User: The target is the cyanobacterial heterocyst frequency control protein PatD.

Target sequence: MLPPIHLQRYQKLLTLLEQLQQSATAPNFEGTDLKKDFQKVQQFFQNQVMTLTSEELDPEVAARWQSLQTEIHRSLRLLQTDVMFLQASRQATTSQQRQARLCDRVEQLIGYVKALLEQT

Starting nanobody, numbered sequentially along its chain: QLQLVESGGGLVQAGGSLRLSCTASGRTFPMGWFRQGPGKEREFVARISWLGSHTYYADSVKGRFTISRDNAKNTLYLQMNSLKSEDTAVYYCAAPDNPSGLDFDDFDSWGKGTRVTVSS

Backbone model:
């Protein structure tokens, strides 16, 4: 069971990821709104989530938390690349493929965060 | 080692319907269907995101095929309606082995395929 401070920060991260998902799936998404929403996620993760520690966690909880946190961090770095490439796309076919990949990665991040927020 | 097993292929008359299933041996993320017709290269058919919020179809099957999944059963489905002779192919289920493989072409695990023959 995660401490209240961990749960609070992951709940906020989830809210920001859901806002990003809305921007990424909009029929006429523009790079400015997508970039702005991604920057909110990235800055909140850096400033509020990366500072969380496992010191007071039971060993089994700490191991699960650290595993999911590592996947979240890696996925956010890949998402940064996805956002950059989507905004650089000039062909409709390439843009559609990059948008699909970006949307899948945002959904994946949401899944990881929900797993942390749900008890065993 | 993720294992994927397709079933549900067979012989069907044009205009008919067929439902393919694919059971995965463990957790998967996005999943997809591909097919290879006689003398042709393997081609994309359909893709579904991990949580099912996004689906993608090749233009040749839009409106006729429906991809779905049941994560509780680790099972992917392809409902094929209004079948045409051009749909004759070996159909493959595919998924990535790891969460980073989200590109349409990055699926690392493949089933052995199930044959669909559409007679006129």
């Amino acid at each position: 069971m995660l401490p209240p401070i961990h749960l609070q920060r992951y709940q906020k991260l989830l809210t920001l990821l859901e806002q990003l998902q809305q921007s990424a799936t909009a029929p006429n998404f523009e790079g400015t709104d997508l970039k702005k929403d991604f920057q909110k996620v990235q800055q909140f993760f850096q400033n509020q989530v990366m500072t969380l520690t496992s010191e007071e966690l039971d060993p089994e909880v700490a191991a699960r938390w650290q595993s999911l946190q590592t996947e979240i961090h890696r996925s956010l770095r890949l998402l940064q690349t996805d956002v950059m490439f989507l905004q650089a796309s000039r062909q409709a076919t390439t843009s559609q493929q990059r948008q699909a990949r970006l949307c899948d990665r945002v959904e994946q991040l949401i899944g990881y965060v929900k797993a942390l927020l749900e008890q065993t | 080692q993720l294992q994927l097993v397709e079933s549900g292929g067979g012989l069907v008359q044009a205009g008919g319907s067929l439902r393919l299933s694919c059971t995965a041996s463990g957790r998967t993320f996005p999943m997809g269907w591909f097919r290879q017709g006689p003398g042709k290269e393997r081609e994309f058919v359909a893709r579904i995101s991990w949580l099912g919020s996004h689906t993608y179809y090749a233009d040749s099957v839009k409106g006729r095929f429906t991809i779905s999944r049941d994560n509780a059963k680790n099972t992917l489905y392809l409902q094929m309606n209004s079948l045409k002779s051009e749909d004759t192919a070996v159909y493959y289920c595919a998924a990535p082995d790891n969460p980073s493989g989200l590109d349409f072409d990055d699926f690392d695990s493949w089933g052995k395929g199930t044959r669909v023959t559409v007679s006129s």

Every structure and binding outcome here comes from computation, not experiment.

Does S49V/P99A leave the target bound more firmly than the starting baseline does?

Model: No, less firmly, according to the prediction. In the baseline, binder S49 hydrogen-bonds to target E107, and binder P99 makes a backbone hydrogen bond to target Q108. The variant has no reliable pose. Valine lacks serine's hydroxyl and alanine is less rigid than proline, so either replacement could be responsible.

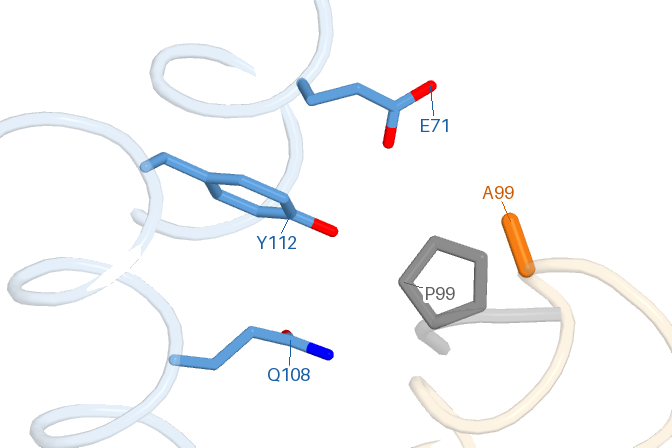
P99A overlaid on the baseline pose near target E71, Q108 and Y112, with the old side chain gray, the new orange and target residues blue. Dashes in these pictures mark polar contacts in a single prediction; the discussion ignores those that don't recur across predictions.

User: Does the S49Y variant bind more tightly or more loosely than the baseline?

Model: More loosely, as predicted, and its placement is uncertain. Tyrosine has a hydroxyl too, but its large ring probably cannot fit where serine bonds to target E107.

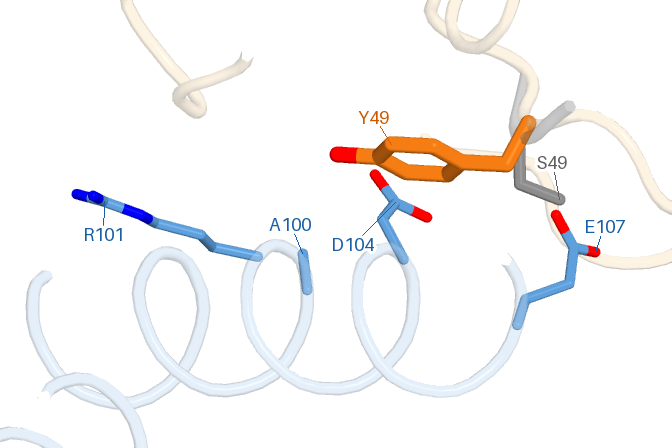
S49Y overlaid on the baseline pose near target A100, R101, D104 and E107.

User: Would G52H/H54L/P99Y hurt binding?

Model: Yes, it's predicted to hurt. Binder G52 grazes target E107, H54 rests against target T25 and C103, and P99 bonds to target Q108. Rings at 52 and 99 may crowd the interface, but without a dependable pose the cause stays open.

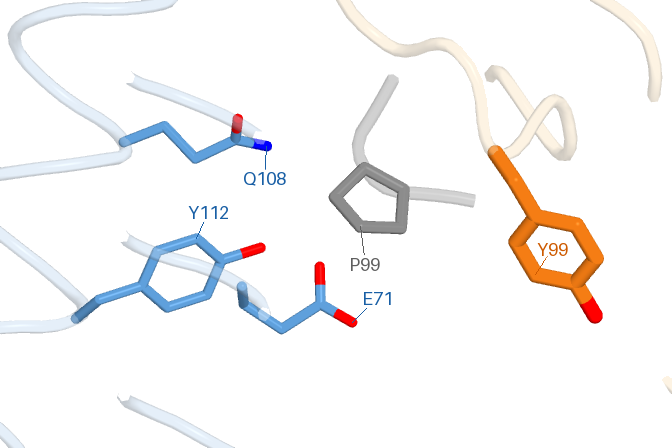
P99Y overlaid on the baseline pose near target E71, Q108 and Y112.

User: If the baseline acquires S53R, which way does binding move?

Model: Downward, the prediction says. Binder S53 holds target E107 through both backbone and side-chain hydrogen bonds. Arginine could pair with glutamate, yet the variant finds no convincing pose, suggesting that fit matters more here than charge.

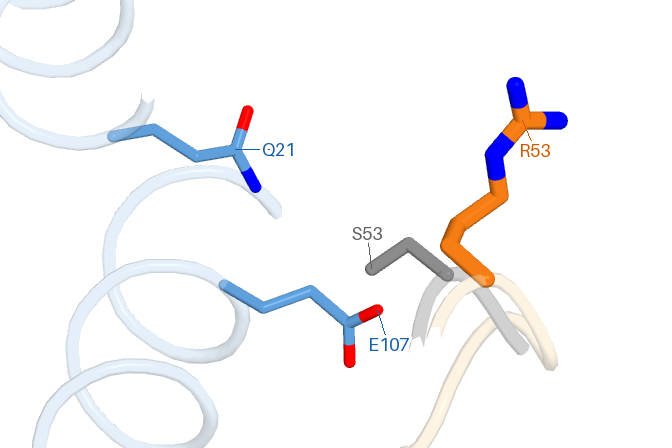
S53R overlaid on the baseline pose near target Q21 and E107.

User: Would S49M/L51E make binding worse or better?

Model: Worse, as modelled, with no trustworthy pose. Binder S49 and L51 both engage target E107. Methionine removes a hydroxyl, while glutamate brings a negative charge that may repel E107.

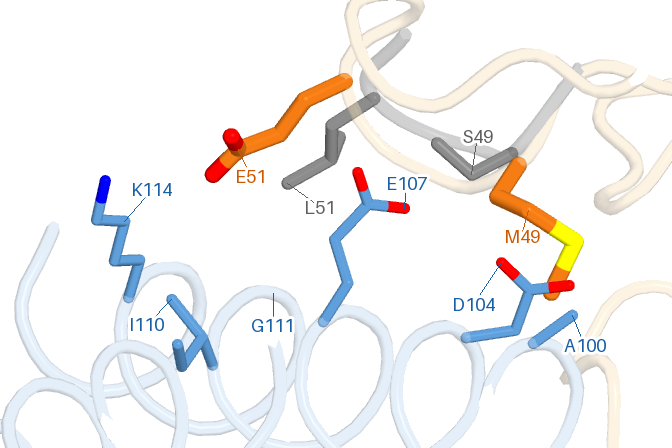
S49M/L51E overlaid on the baseline pose near target D104, E107, I110 and K114.

User: Is H54N/D103I a better binder than the baseline?

Model: Yes, it's predicted to be better and becomes the baseline. Binder N54 only brushes target C103, D104 and E107, giving up histidine's packing. Binder I103 trades a salt bridge with target R101 for packing and a backbone hydrogen bond with target D104.

Elsewhere, binder D105 takes over the bridge to target R101, which binder L102 now also touches. Binder G101 gains a backbone bond to target Q108, while binder R47 loses its bridge to target D104. The benefit may lie in this rearrangement, and neither replacement can be credited alone.

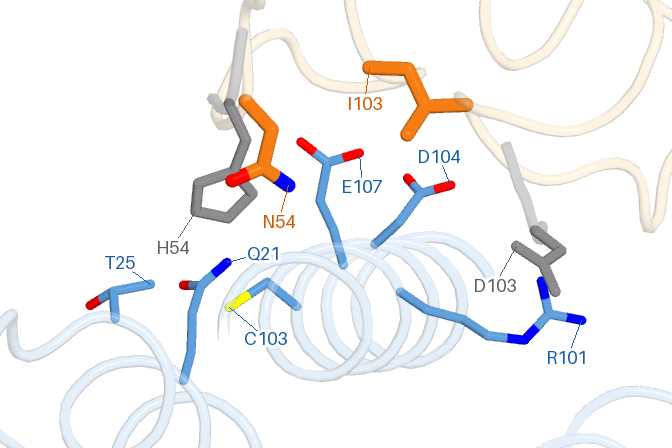
H54N/D103I with target T25, R101, C103, D104 and E107.

User: Does N54R/I103D/D106E hold the target more firmly than this baseline?

Model: No, far less firmly in the prediction, with no settled pose. Binder I103 contacts target D104, whereas binder D106 has no regular partner. The starting design accommodates aspartate at 103, so the bulky arginine at 54 is a plausible but unproven cause.

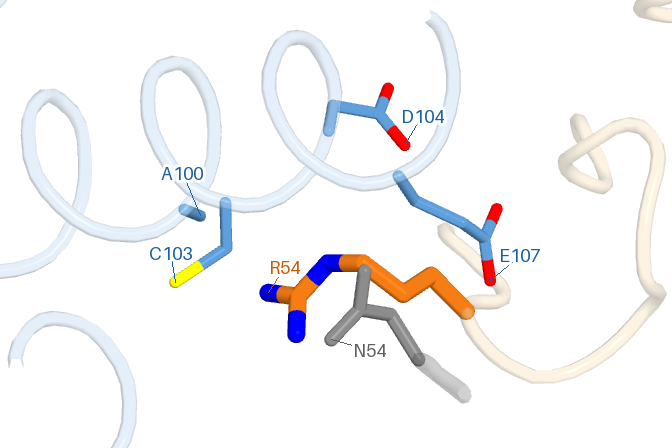
N54R with target A100, C103, D104 and E107.

User: Is binding tighter or looser with G101N/L102I?

Model: Neither; predicted binding is about the same, so the baseline stays. Binder N101 loses the backbone bond to target Q108, and I102 keeps target R101 and R105 but leaves D104. New hydrogen bonds, from binder N54 and Y56 to target D104 and from P99 to target Q108, may offset these and neighboring losses.

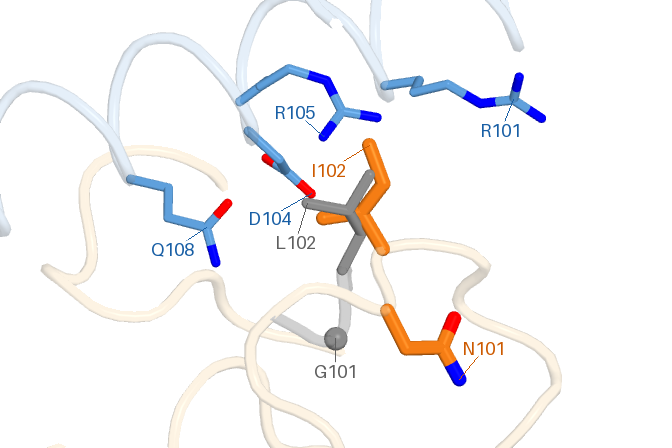
G101N/L102I with target R101, D104, R105 and Q108.

User: Would S100D hurt how the binder sticks?

Model: No, it's predicted to help, and it joins the baseline. Serine only skims target E71, R74 and Q108, whereas aspartate forms a salt bridge with R74. That attraction apparently outweighs the nearby negative charge of target E71.

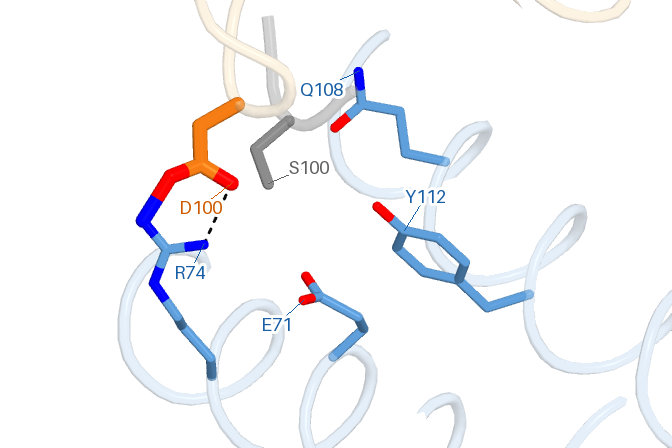
S100D with target E71, R74, Q108 and Y112.

User: Which direction does binding move with F29V/L51F/F104H?

Model: Sharply downward, as computed. Binder F29 lies against target Y112, L51 against target E107 and I110, and F104 against target A100. These hydrophobic side chains all change together and no reliable pose emerges, so their effects cannot be separated.

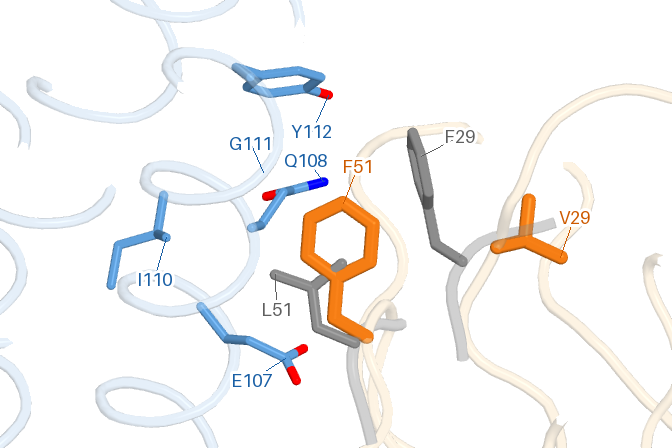
F29V/L51F with target E107, Q108, I110, G111 and Y112.

User: Would Y56I/L102W make the binder worse or better?

Model: Worse, by prediction. Binder I56 loses tyrosine's faint touch on target A100. Binder W102 sits against target A100 and R101, giving up leucine's contacts with D104 and R105. Binder F29 also leaves target Y112, although R47 regains its bridge to target D104. The larger ring may shift the binder, but it is not tested alone.

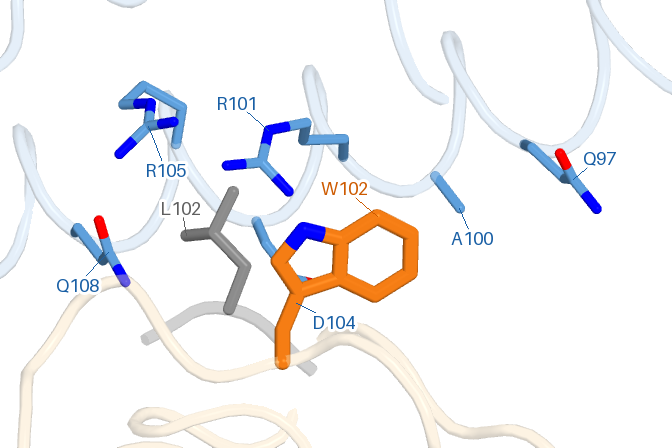
L102W with target A100, R101, D104 and R105.

User: Is the F29Y/S49T version better than the baseline?

Model: No, it's predicted to be a far poorer binder, with no clear pose. Both replacements look mild: a hydroxyl added to the ring touching target Y112, and a methyl added to the serine bonding target E107. The other losses involving binder position 49 hint at little spare room there, though F29Y may contribute.

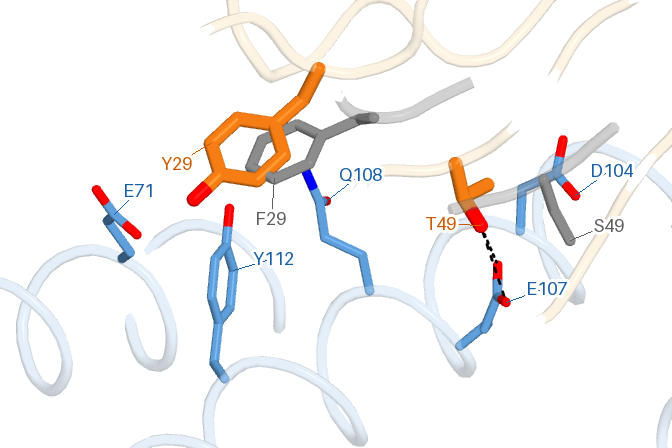
F29Y/S49T with target D104, E107, Q108 and Y112.

User: Does W50H/N54A leave the target bound more firmly?

Model: No, much less firmly, as modelled. Binder W50 makes a backbone bond to target E107 and covers target Q108, G111 and Y112, while binder N54 makes only glancing contact. The variant cannot be placed reliably, but shrinking tryptophan seems the likelier cause.

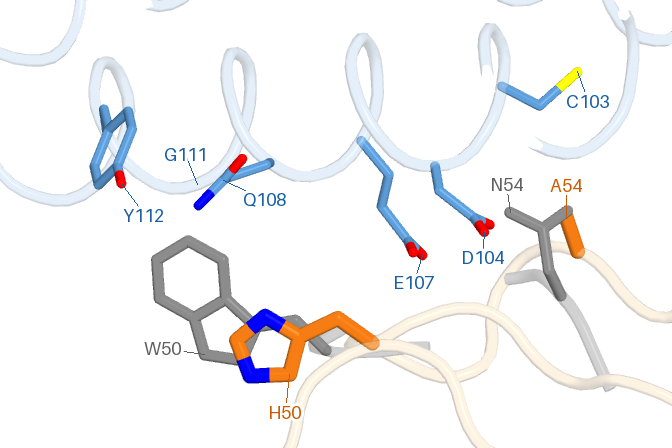
W50H/N54A with target C103, E107, Q108, G111 and Y112.

User: Does P96A/G101Y/I103D bind more tightly or more loosely?

Model: Neither; it's expected to bind about as well, and the baseline stands. Binder A96 and Y101 have no lasting contacts. Binder D103 gives up isoleucine's hold on target D104 and replaces binder D105 in bridging target R101. Binder R47, N54 and Y56 now engage target D104, while F29 leaves target Y112. The exchanges seem to cancel.

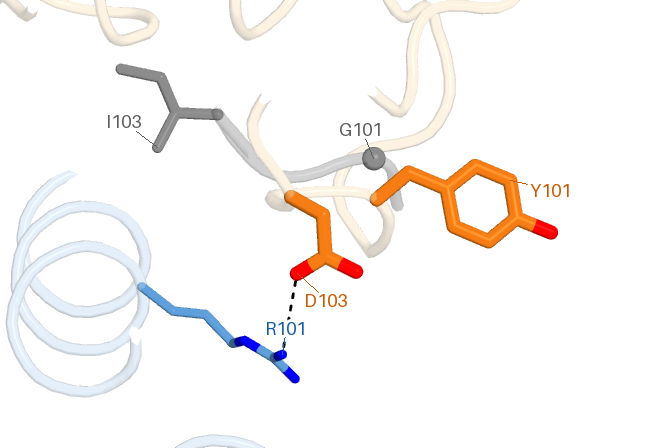
G101Y/I103D with target R101, the baseline binder overlaid on the variant's pose.

User: Would W50Y hurt binding?

Model: Yes, it's predicted to hurt badly, leaving no credible pose. This replacement isolates binder W50: a smaller aromatic apparently cannot match its broad ring across target Q108, G111 and Y112, where glycine leaves the helix surface open.

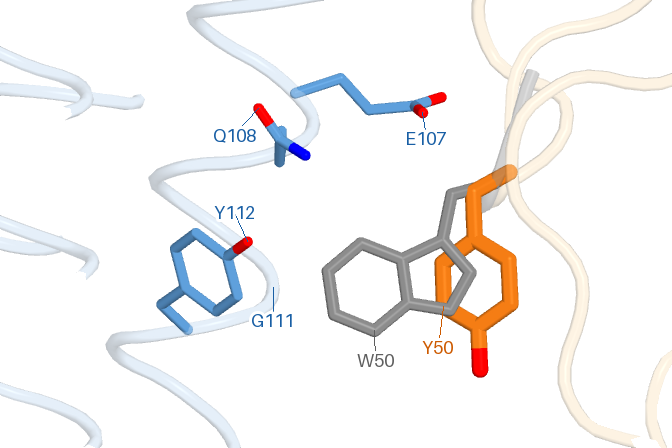
W50Y with target E107, Q108, G111 and Y112.

User: If the baseline acquires F29Q/G101R/I103D, where does binding go?

Model: Upward in the prediction, making this the baseline. Binder Q29 swaps packing against target Y112 for hydrogen bonds to target Q108 and Y112. The binder's new R101 has no steady partner, where glycine grazed target Q108. Binder D103 again takes over from D105 in bridging the target's R101, binder R47 bridges target D104, and N54 bonds to target D104 and the C103 backbone. Since I103D also appears in a level variant and a far worse one, Q29 is a plausible contributor, though nothing isolates it.

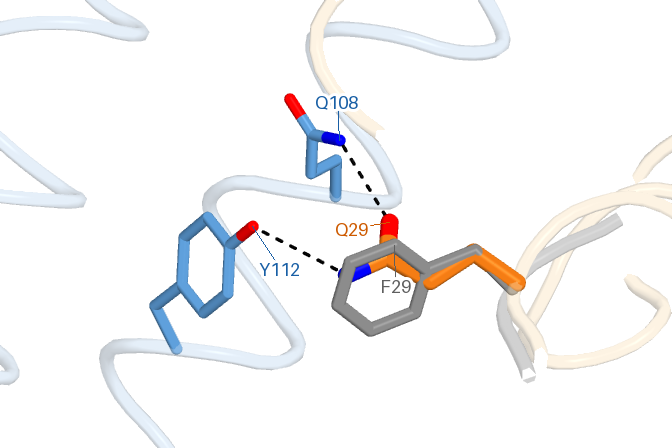
F29Q with target Q108 and Y112.

User: Which design is best overall?

Model: The one carrying F29Q/H54N/S100D/G101R, with position 103 back to aspartate. It is predicted to bind far better than the start, with a confidently modelled interface.

Final sequence: QLQLVESGGGLVQAGGSLRLSCTASGRTQPMGWFRQGPGKEREFVARISWLGSNTYYADSVKGRFTISRDNAKNTLYLQMNSLKSEDTAVYYCAAPDNPDRLDFDDFDSWGKGTRVTVSS

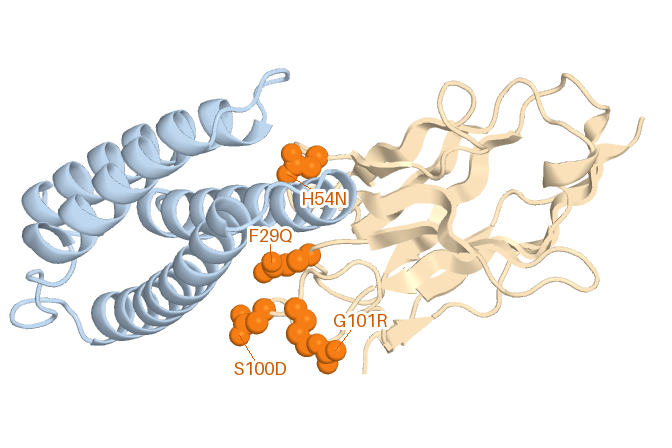
The whole final complex, target pale blue and binder pale orange, with side chains that differ from the start as orange spheres.

User: What does this target want from a binder?

Model: The predictions favor surrounding target E107 with hydrogen bonds from binder positions 49 to 53, keeping small serines at 49 and 53 and tryptophan at 50 over target Q108, G111 and Y112.

They also favor complementary charges: binder D100 with target R74, the one gain traced to a single replacement, and in the best design binder D103 with target R101 and binder R47 with target D104. Polar Q29, N54 and Y56 on the binder add hydrogen bonds, while L102 and F104 supply packing. Binder position 101 appears tolerant.

The predictions argue against bulk at binder positions 49 and 53 and a smaller ring at 50. Replacing L51, or putting arginine at 54 or tryptophan at 102, also looks unfavorable, though that evidence comes only from combined replacements.